# A nanobody against a CdiI C-terminal domain-containing protein

Target, a CdiI C-terminal domain-containing protein from Gammaproteobacteria: MKVTCKTNKIGENFSAETASRLKRYISIGDDELEIEIGKEYVVYGIELWDNSPWLYICAEPYDEYPKPFALDFFEISDKKLSSHWILKSKETHNNKNKTQFVFQEWAEDDSFYENLVNEDQTCITIFNRYKKLIDTE

Starting nanobody, numbered sequentially along its chain: DVQLVESGGGLVQAGGSLRLSCAASGFTFRNWVMYWGRQAPGKGREWVSGINIDGSSTYYADSVKGRFTISRDNAKNTLYLQMNNLKPEDTALYYCARKLTPSSDEIYWGQGTQVTVSS

Here is the predicted structure of the unmutated complex.
Amino acid sequence: MKVTCKTNKIGENFSAETASRLKRYISIGDDELEIEIGKEYVVYGIELWDNSPWLYICAEPYDEYPKPFALDFFEISDKKLSSHWILKSKETHNNKNKTQFVFQEWAEDDSFYENLVNEDQTCITIFNRYKKLIDTE
Amino acid sequence: DVQLVESGGGLVQAGGSLRLSCAASGFTFRNWVMYWGRQAPGKGREWVSGINIDGSSTYYADSVKGRFTISRDNAKNTLYLQMNNLKPEDTALYYCARKLTPSSDEIYWGQGTQVTVSS
């Protein structure tokens, strides 16, 4: 799956409802997100949260972990889902559902993404392996 | 264990200044987006300020913009909030938080630090 950035700001071309939803999670004021308009990105995972998709992408080619960006900033340029993703859905303690399409080690370990961001070398090695597989699909 | 310990609050006259600190432990602080929030008596929690992982981008609620400055020292695992030109409406319990993903409801904060601004 690949997406092309169409905007990197929460602007007036979003509905009031969309802008309000995004501002709950993205606190950047008038600043730009760290994504480039017109650039295509590989998607390494999807999280459905608060009635919307969030895409895990590496904004820089050598990023050791992907970061979540709202689909609202992108146009889908390749709709094919990765063969390396599995579906995981769980209810949080606040009675909200989190649904993920991510690789197995990420889906099966609630601490995987946090450990990856914390520079756990095993998690980095696993992510880098899947990144290469997904990049070559 | 993840811990966030706030300090530096107190009683200050209107127009005065305070600097809050948040000492972080139990996670790789330099890789986490950090926030300050506050809760005034009888009100809900209000987001105040945020900072990206390297401190190159800072964000502020409109009510504090131009008066408050967020910063971080990743070598000391410490988050700061410099509060200038304080007003009575800034009176609140202030706390720091970390956020990982949109679905993360995990707001790790300690007991907070009380800021009271007198007229």

Every structure and binding outcome here was predicted from a model of the interface, and none was measured.

## CDR1 and its CDR3 neighbors

One would expect the first mutant, N31K+W32K, to bind more weakly than the starting design. In the binder's CDR1, Asn31 had hydrogen-bonded to the target's Glu119 and Val117 backbone, while Trp32 had covered target Glu114, Val117 and Asn118 and hydrogen-bonded to the last. With two lysines, the complex could not be modeled reliably. Positive charge was apparently no substitute for these contacts, even near acidic residues. The start remained the working design.

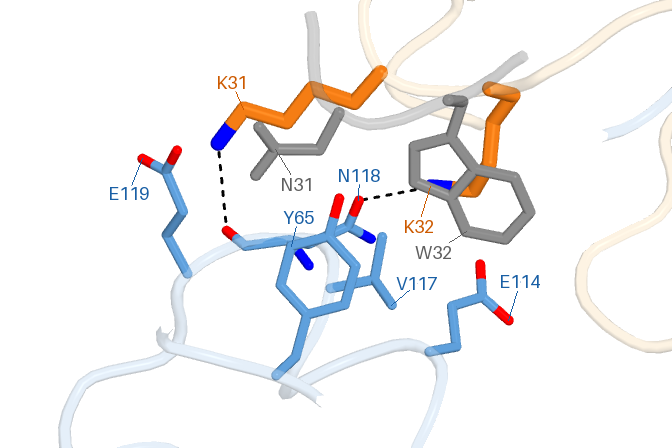
N31K+W32K beside target Glu114, Val117, Asn118 and Glu119, with old side chains gray, new ones orange and target residues blue. The close-ups each come from a single predicted structure, whose polar contacts are dashed; the text follows the consensus of the predictions, so the two can differ.

For F27S+L100F, the model expected binding to fall. Binder Phe27 had only grazed target Asn118, whereas Leu100 in CDR3 had rested against target Tyr113, Glu114 and Val117. Again no dependable arrangement emerged. Serine may have deprived CDR1 of internal support, or phenylalanine may have fitted poorly, but their effects could not be separated.

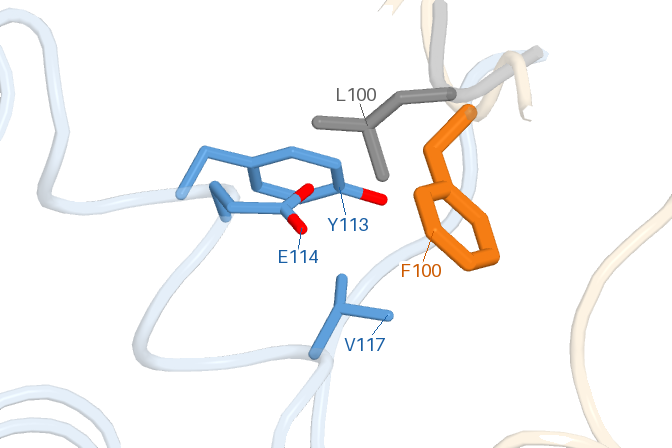
L100F beside target Tyr113, Glu114 and Val117.

## CDR2 and the CDR3 tip

With I53D+E106D swapped in, the nanobody ended up a far stronger predicted binder. Binder Ile53 had scarcely reached target Tyr65 and Lys67, but Asp53 formed a salt bridge with that lysine, despite lying near target Glu34. Shortening binder Glu106 to aspartate removed a close approach to the like-charged target Glu114 and left a faint contact with target Lys98. Binder Lys65 also gained a salt bridge to target Asp30. Better charge matching probably explained the joint gain, and this mutant became the working design.

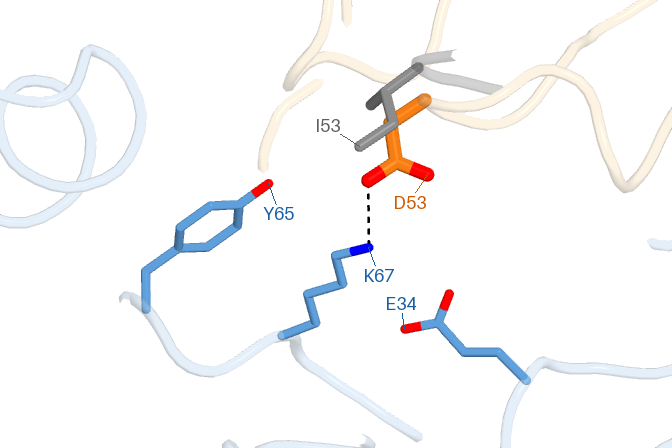
I53D beside target Glu34, Tyr65 and Lys67.

The P102M+S103N mutant was set against the working design, and its predicted binding was indistinguishable. Binder Met102 kept proline's contact with target Trp54 but exchanged Pro68 for Ile26. Binder Ser103 had touched target Trp49 and Lys98; asparagine hydrogen-bonded to target Glu47 and lay against Trp49, Trp54 and Pro68. Losing proline's rigidity may have offset the new contacts. Neither mutation was kept.

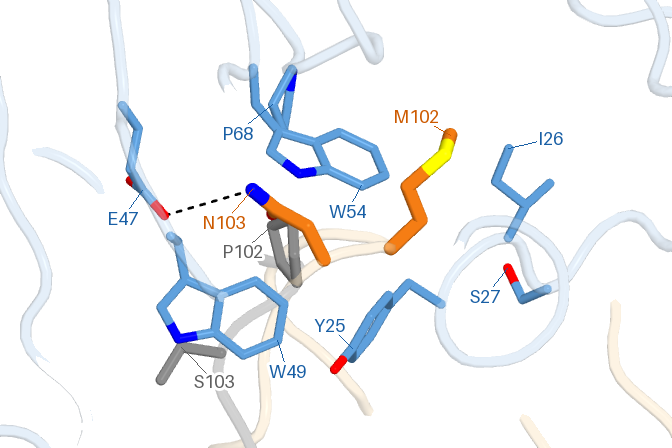
P102M+S103N near target Ile26, Glu47, Trp49, Trp54 and Pro68, with the old binder laid onto the new pose.

Consider F27Q+Y59V, which hurt predicted binding. Binder Gln27 skimmed target Asn118 as phenylalanine had. Binder Tyr59 had leaned on target Ser27, and valine reached Ile28 and Gly29 as well, but the salt bridge from binder Lys65 to target Asp30 disappeared. That loss, or the removal of either aromatic ring, may have outweighed the wider contact.

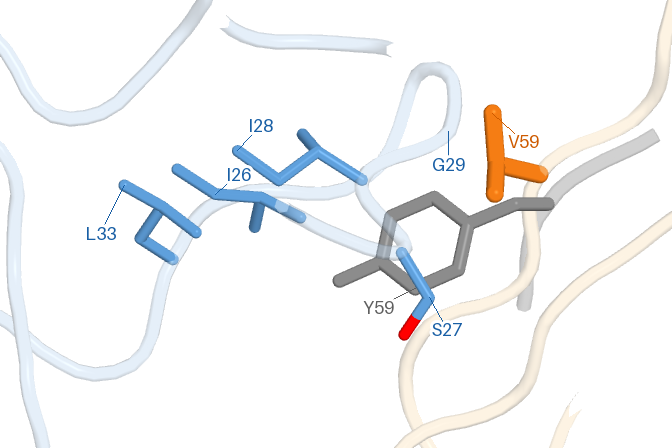
Y59V beside target Ser27, Ile28 and Gly29.

One would expect T58V+S104E to bind about as tightly as the working design. Binder residue 58 hydrogen-bonded to target Asp31 through its backbone, which valine could do as well as threonine. Binder Glu104, like serine, stayed at the fringe of target Trp49 and Asn94. A new salt bridge from binder Asp105 to target Lys90 brought no evident net benefit, and the mutant was set aside.

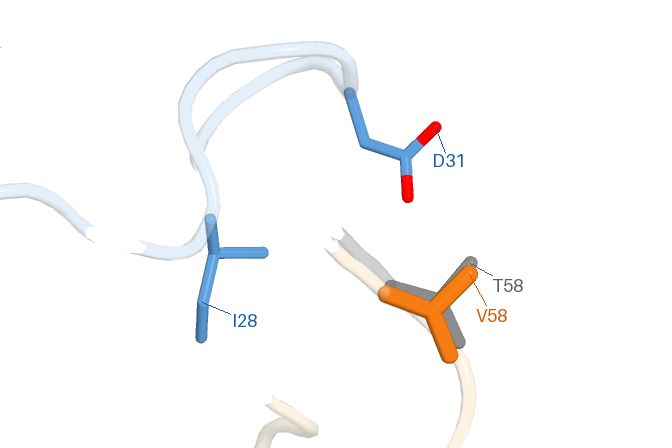
T58V beside target Ile28 and Asp31.

For N31Q+S103V, the model expected binding to drop. Binder Gln31 kept the hydrogen bond to target Glu119 but lost asparagine's hold on Tyr65 and the Val117 backbone. Binder Val103 reached further than serine, meeting target Glu47, Trp49, Trp54 and Pro68, yet binder Leu100 left target Tyr113 and Val117, and binder Pro102 left target Trp54. The losses across both loops plausibly exceeded the local gain.

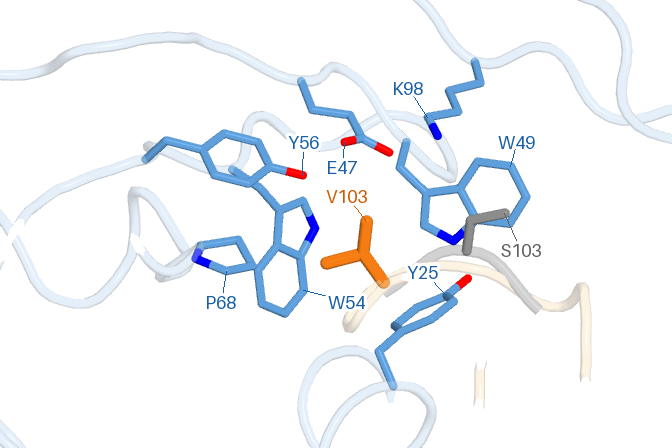
S103V beside target Glu47, Trp49, Trp54 and Pro68.

Swapping in Y35H+D106E gave a weaker predicted binder. Binder residue 35 only brushed target Ser27, whether tyrosine or histidine. Binder Glu106 lost aspartate's faint contact with target Lys98, and binder Asp105 came away from target Thr92. These small changes did not clearly explain the result.

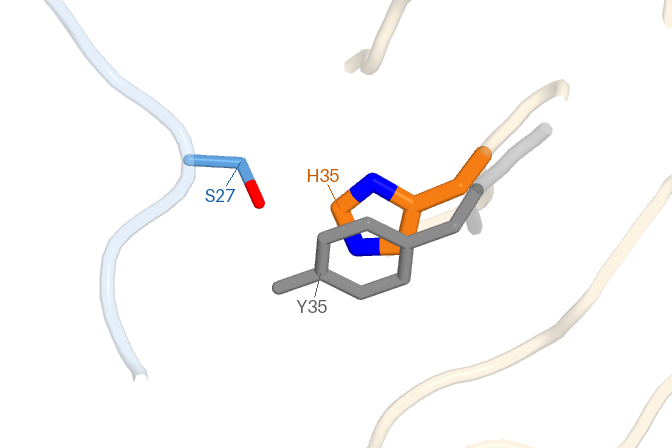
Y35H beside target Ser27.

When P102I+S103L was set against the working design, its predicted binding was superior. Where binder Ser103 had met target Trp49 and Lys98, leucine spread over target Tyr25, Glu47, Trp49, Trp54 and Pro68. Binder Ile102 retained target Pro68 but lost Trp54, and binder Leu100 slipped off target Val117. Covering a largely aromatic patch with leucine was the likeliest benefit, although neither mutation was tested alone. Both entered the working design.

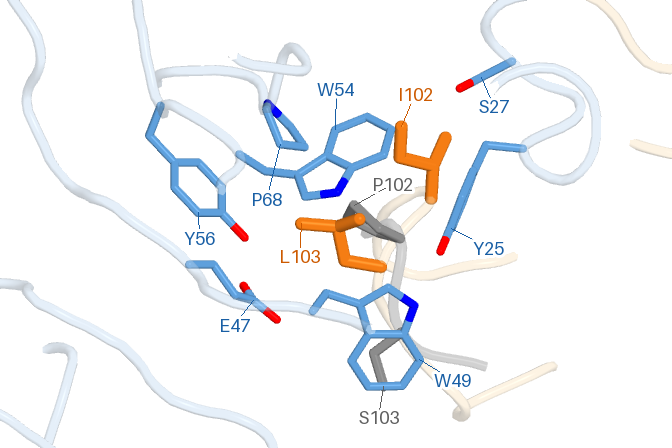
P102I+S103L among target Tyr25, Glu47, Trp49, Trp54 and Pro68.

## Along the target helix from Tyr113 to Asn118

Now take T28A+Y35L, which left predicted binding about the same. Binder Ala28 lost threonine's hydrogen bond to the backbone of target Asn118, but kept the bond from its own backbone and still touched target Asn118 and Glu119. Binder Leu35 settled against target Ile26, whereas tyrosine had grazed Ser27. Added nonpolar contact, here and in CDR3, may have balanced the missing bond. The mutations were not retained.

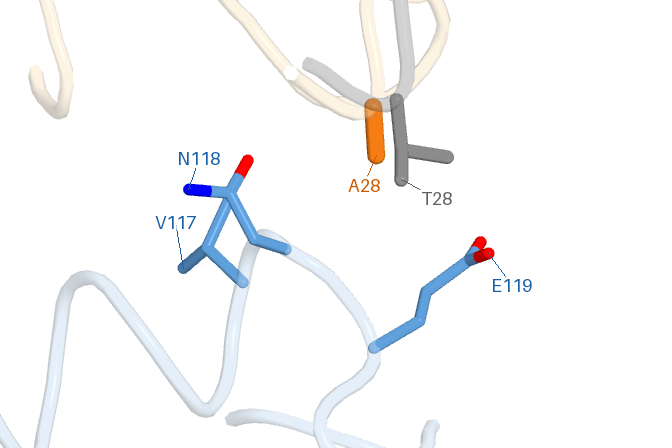
T28A beside target Val117, Asn118 and Glu119.

One would expect T101W+Y108E to bind less tightly than the working design. Binder Thr101 had lacked a steady partner, and tryptophan reached target Tyr113. However, binder Glu108 gave up tyrosine's light contact with target Glu114, and binder Tyr59 parted from target Ser27. An added negative charge may have been unwelcome near that glutamate, or the bulky tryptophan may have strained the loop.

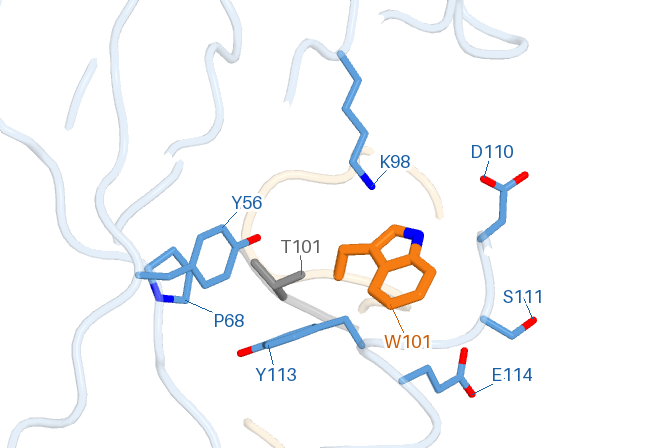
T101W near target Pro68, Tyr113 and Glu114.

For W32Y+D105E, the model expected binding to hold. Binder Tyr32 lost tryptophan's contact with target Glu114 but still covered Val117 and hydrogen-bonded to Asn118, suggesting that another polar aromatic could serve. Binder Glu105 stayed against target Trp49, as aspartate had, and added a hydrogen bond to target Thr92. The working design was left unchanged.

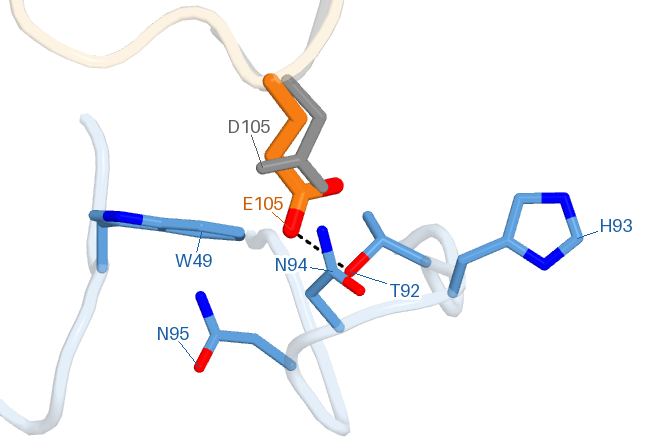
D105E beside target Trp49 and Thr92.

With L100Y+I102P swapped in, the nanobody ended up a stronger predicted binder. Binder Tyr100, like the leucine it replaced, made only marginal contact with target Glu114. The restored Pro102 touched target Tyr113 in addition to Pro68, and the backbone of binder Leu103 gained a hydrogen bond to target Trp49. Proline restricts backbone motion and may have held its neighbor in place, though a contribution from tyrosine could not be excluded. This mutant became the working design.

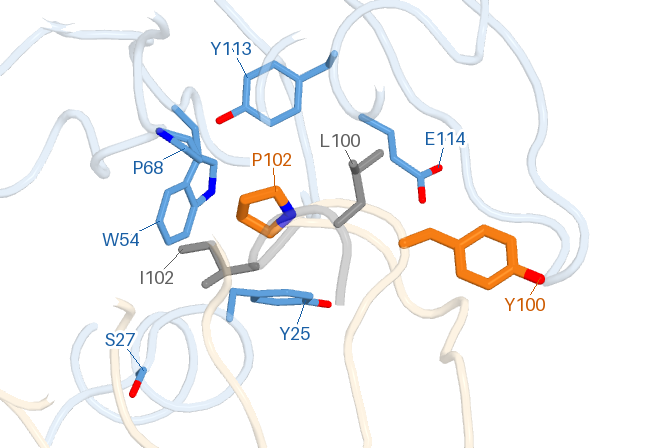
L100Y+I102P near target Pro68, Tyr113 and Glu114.

## The base of CDR3

The Y35Q+K99E mutant was compared with the working design, and its computed binding was far inferior. Binder Tyr35 had lightly touched target Ser27, and binder Lys99 had skirted target Arg24 and Tyr25. Neither replacement found a lasting partner. The nanobody shifted, its Pro102 leaving target Tyr113 and its Leu103 losing the hydrogen bond to target Trp49, although other contacts formed. One or both original residues may have helped position CDR3 despite contacting the target so little.

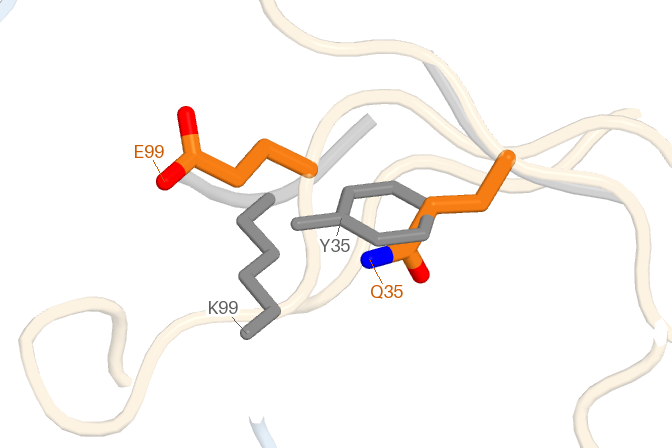
Y35Q+K99E with the old binder laid onto the new pose and no target residue near enough to draw.

Turn to T28I+Y108N, which hurt predicted binding. Binder Ile28 lacked the hydroxyl that had bonded to the backbone of target Asn118, and it also lost target Glu119. In this working design, binder Tyr108 had rested on target Glu114 and hydrogen-bonded to it; the shorter asparagine did neither. Binder Tyr100 took over both interactions, apparently without making up for the combined losses.

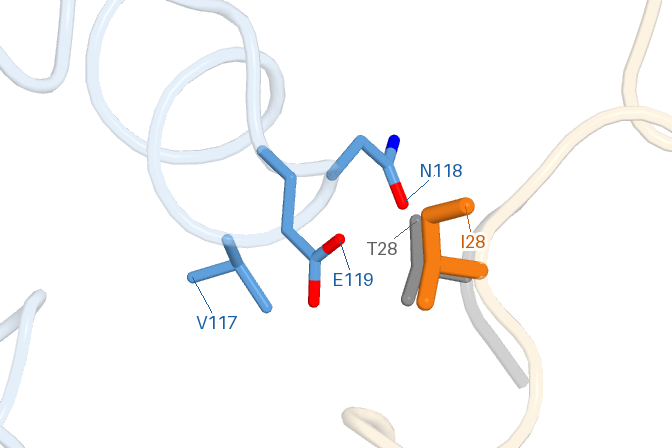
T28I beside target Val117, Asn118 and Glu119.

One would expect F27Y+R98S to bind far more weakly than the working design. Binder residue 27 remained at the edge of target Asn118, but Ser98 lost both the salt bridge and the close contact that arginine had made with target Glu114. Binder Trp32 also left target Val117, and binder Pro102 left target Tyr113. Since F27Y added only a hydroxyl, the missing arginine was the more probable cause.

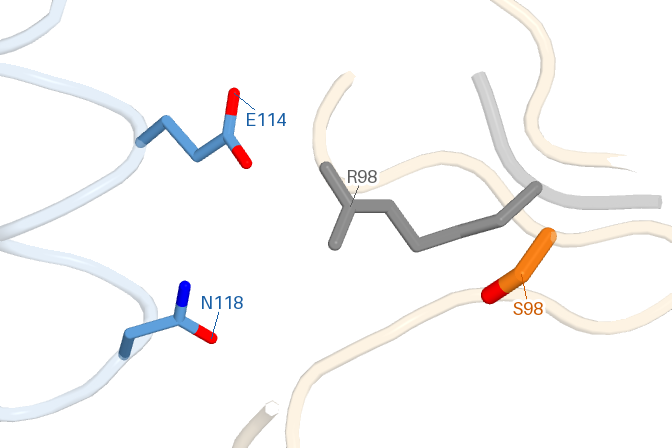
R98S beside target Glu114 and Asn118.

## The CDR2 and CDR3 edges

For S57Y+Y59H, the model expected binding to stay level. Binder Ser57 had touched target Asp31, and tyrosine extended this to Ile28 and Gly29. Binder His59 traded tyrosine's contacts with target Ser27 and Ile28 for Ile26, while binder Leu103 lost its hydrogen bond to target Trp49. Contact seemed merely redistributed, and neither mutation was carried forward.

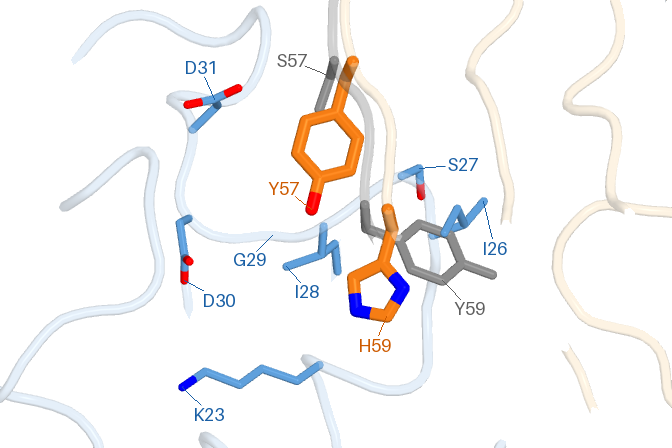
S57Y+Y59H along target Ile26, Ser27, Ile28, Gly29 and Asp31.

Swapping in Y59W+D105F produced a much weaker predicted binder. Binder Trp59 kept tyrosine's contacts with target Ser27 and Ile28 and added Gly29. Binder Asp105 had lain against target Trp49 and formed a salt bridge with target Lys96. Phenylalanine touched both, plus target Tyr25, but could not pair with the lysine's charge. The lost salt bridge, or excess bulk at either position, may have been responsible.

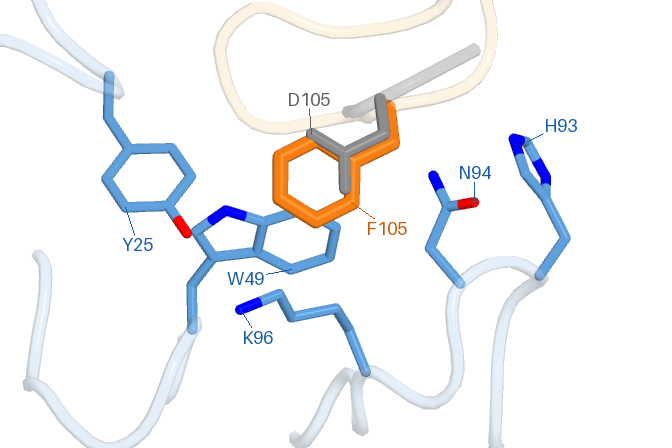
D105F beside target Tyr25, Trp49 and Lys96.

## The whole interface

The best design overall was the L100Y+I102P mutant. It differed from the start by I53D+L100Y+S103L+E106D, with Pro102 restored, and was predicted to bind far more strongly, with a confidently modeled interface.

Its sequence: DVQLVESGGGLVQAGGSLRLSCAASGFTFRNWVMYWGRQAPGKGREWVSGINDDGSSTYYADSVKGRFTISRDNAKNTLYLQMNNLKPEDTALYYCARKYTPLSDDIYWGQGTQVTVSS

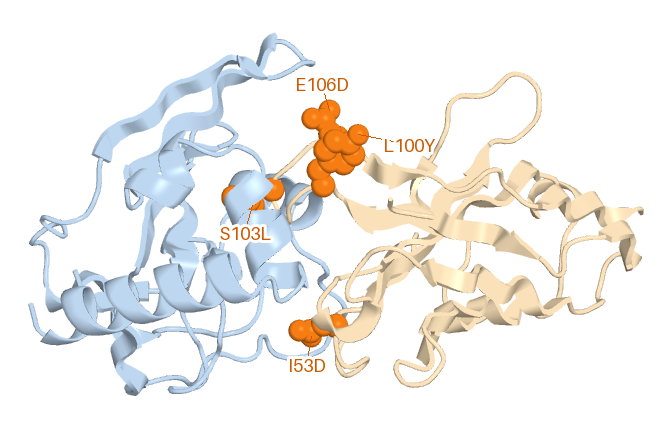
The final complex, with the target pale blue, the binder pale orange and side chains that differ from the start as orange spheres.

Along the target helix, the predictions favored binder Arg98 paired with target Glu114, a hydrogen-bonding aromatic at binder position 32 against target Val117 and Asn118, and the short amide of binder Asn31. Binder Thr28, Arg30 and Tyr108 added polar contacts to target Asn118, Glu119 and Glu114, respectively. Over target Trp49, Trp54 and Pro68, the preferred CDR3 combined a nonpolar Leu103 with a rigid Pro102, accompanied by Tyr100. Elsewhere, matched charges were favored: binder Asp53 against target Lys67, binder Asp105 against target Lys96, and a short binder Asp106 that stayed clear of target Glu114.

Because the mutations came in pairs, these assignments remained inferences. Taken together, the predictions argued against putting lysines at binder positions 31 and 32, removing Arg98, trading a salt bridge for aromatic bulk, or assuming that lightly contacting binder residues such as Phe27, Tyr35 and Lys99 could be changed freely.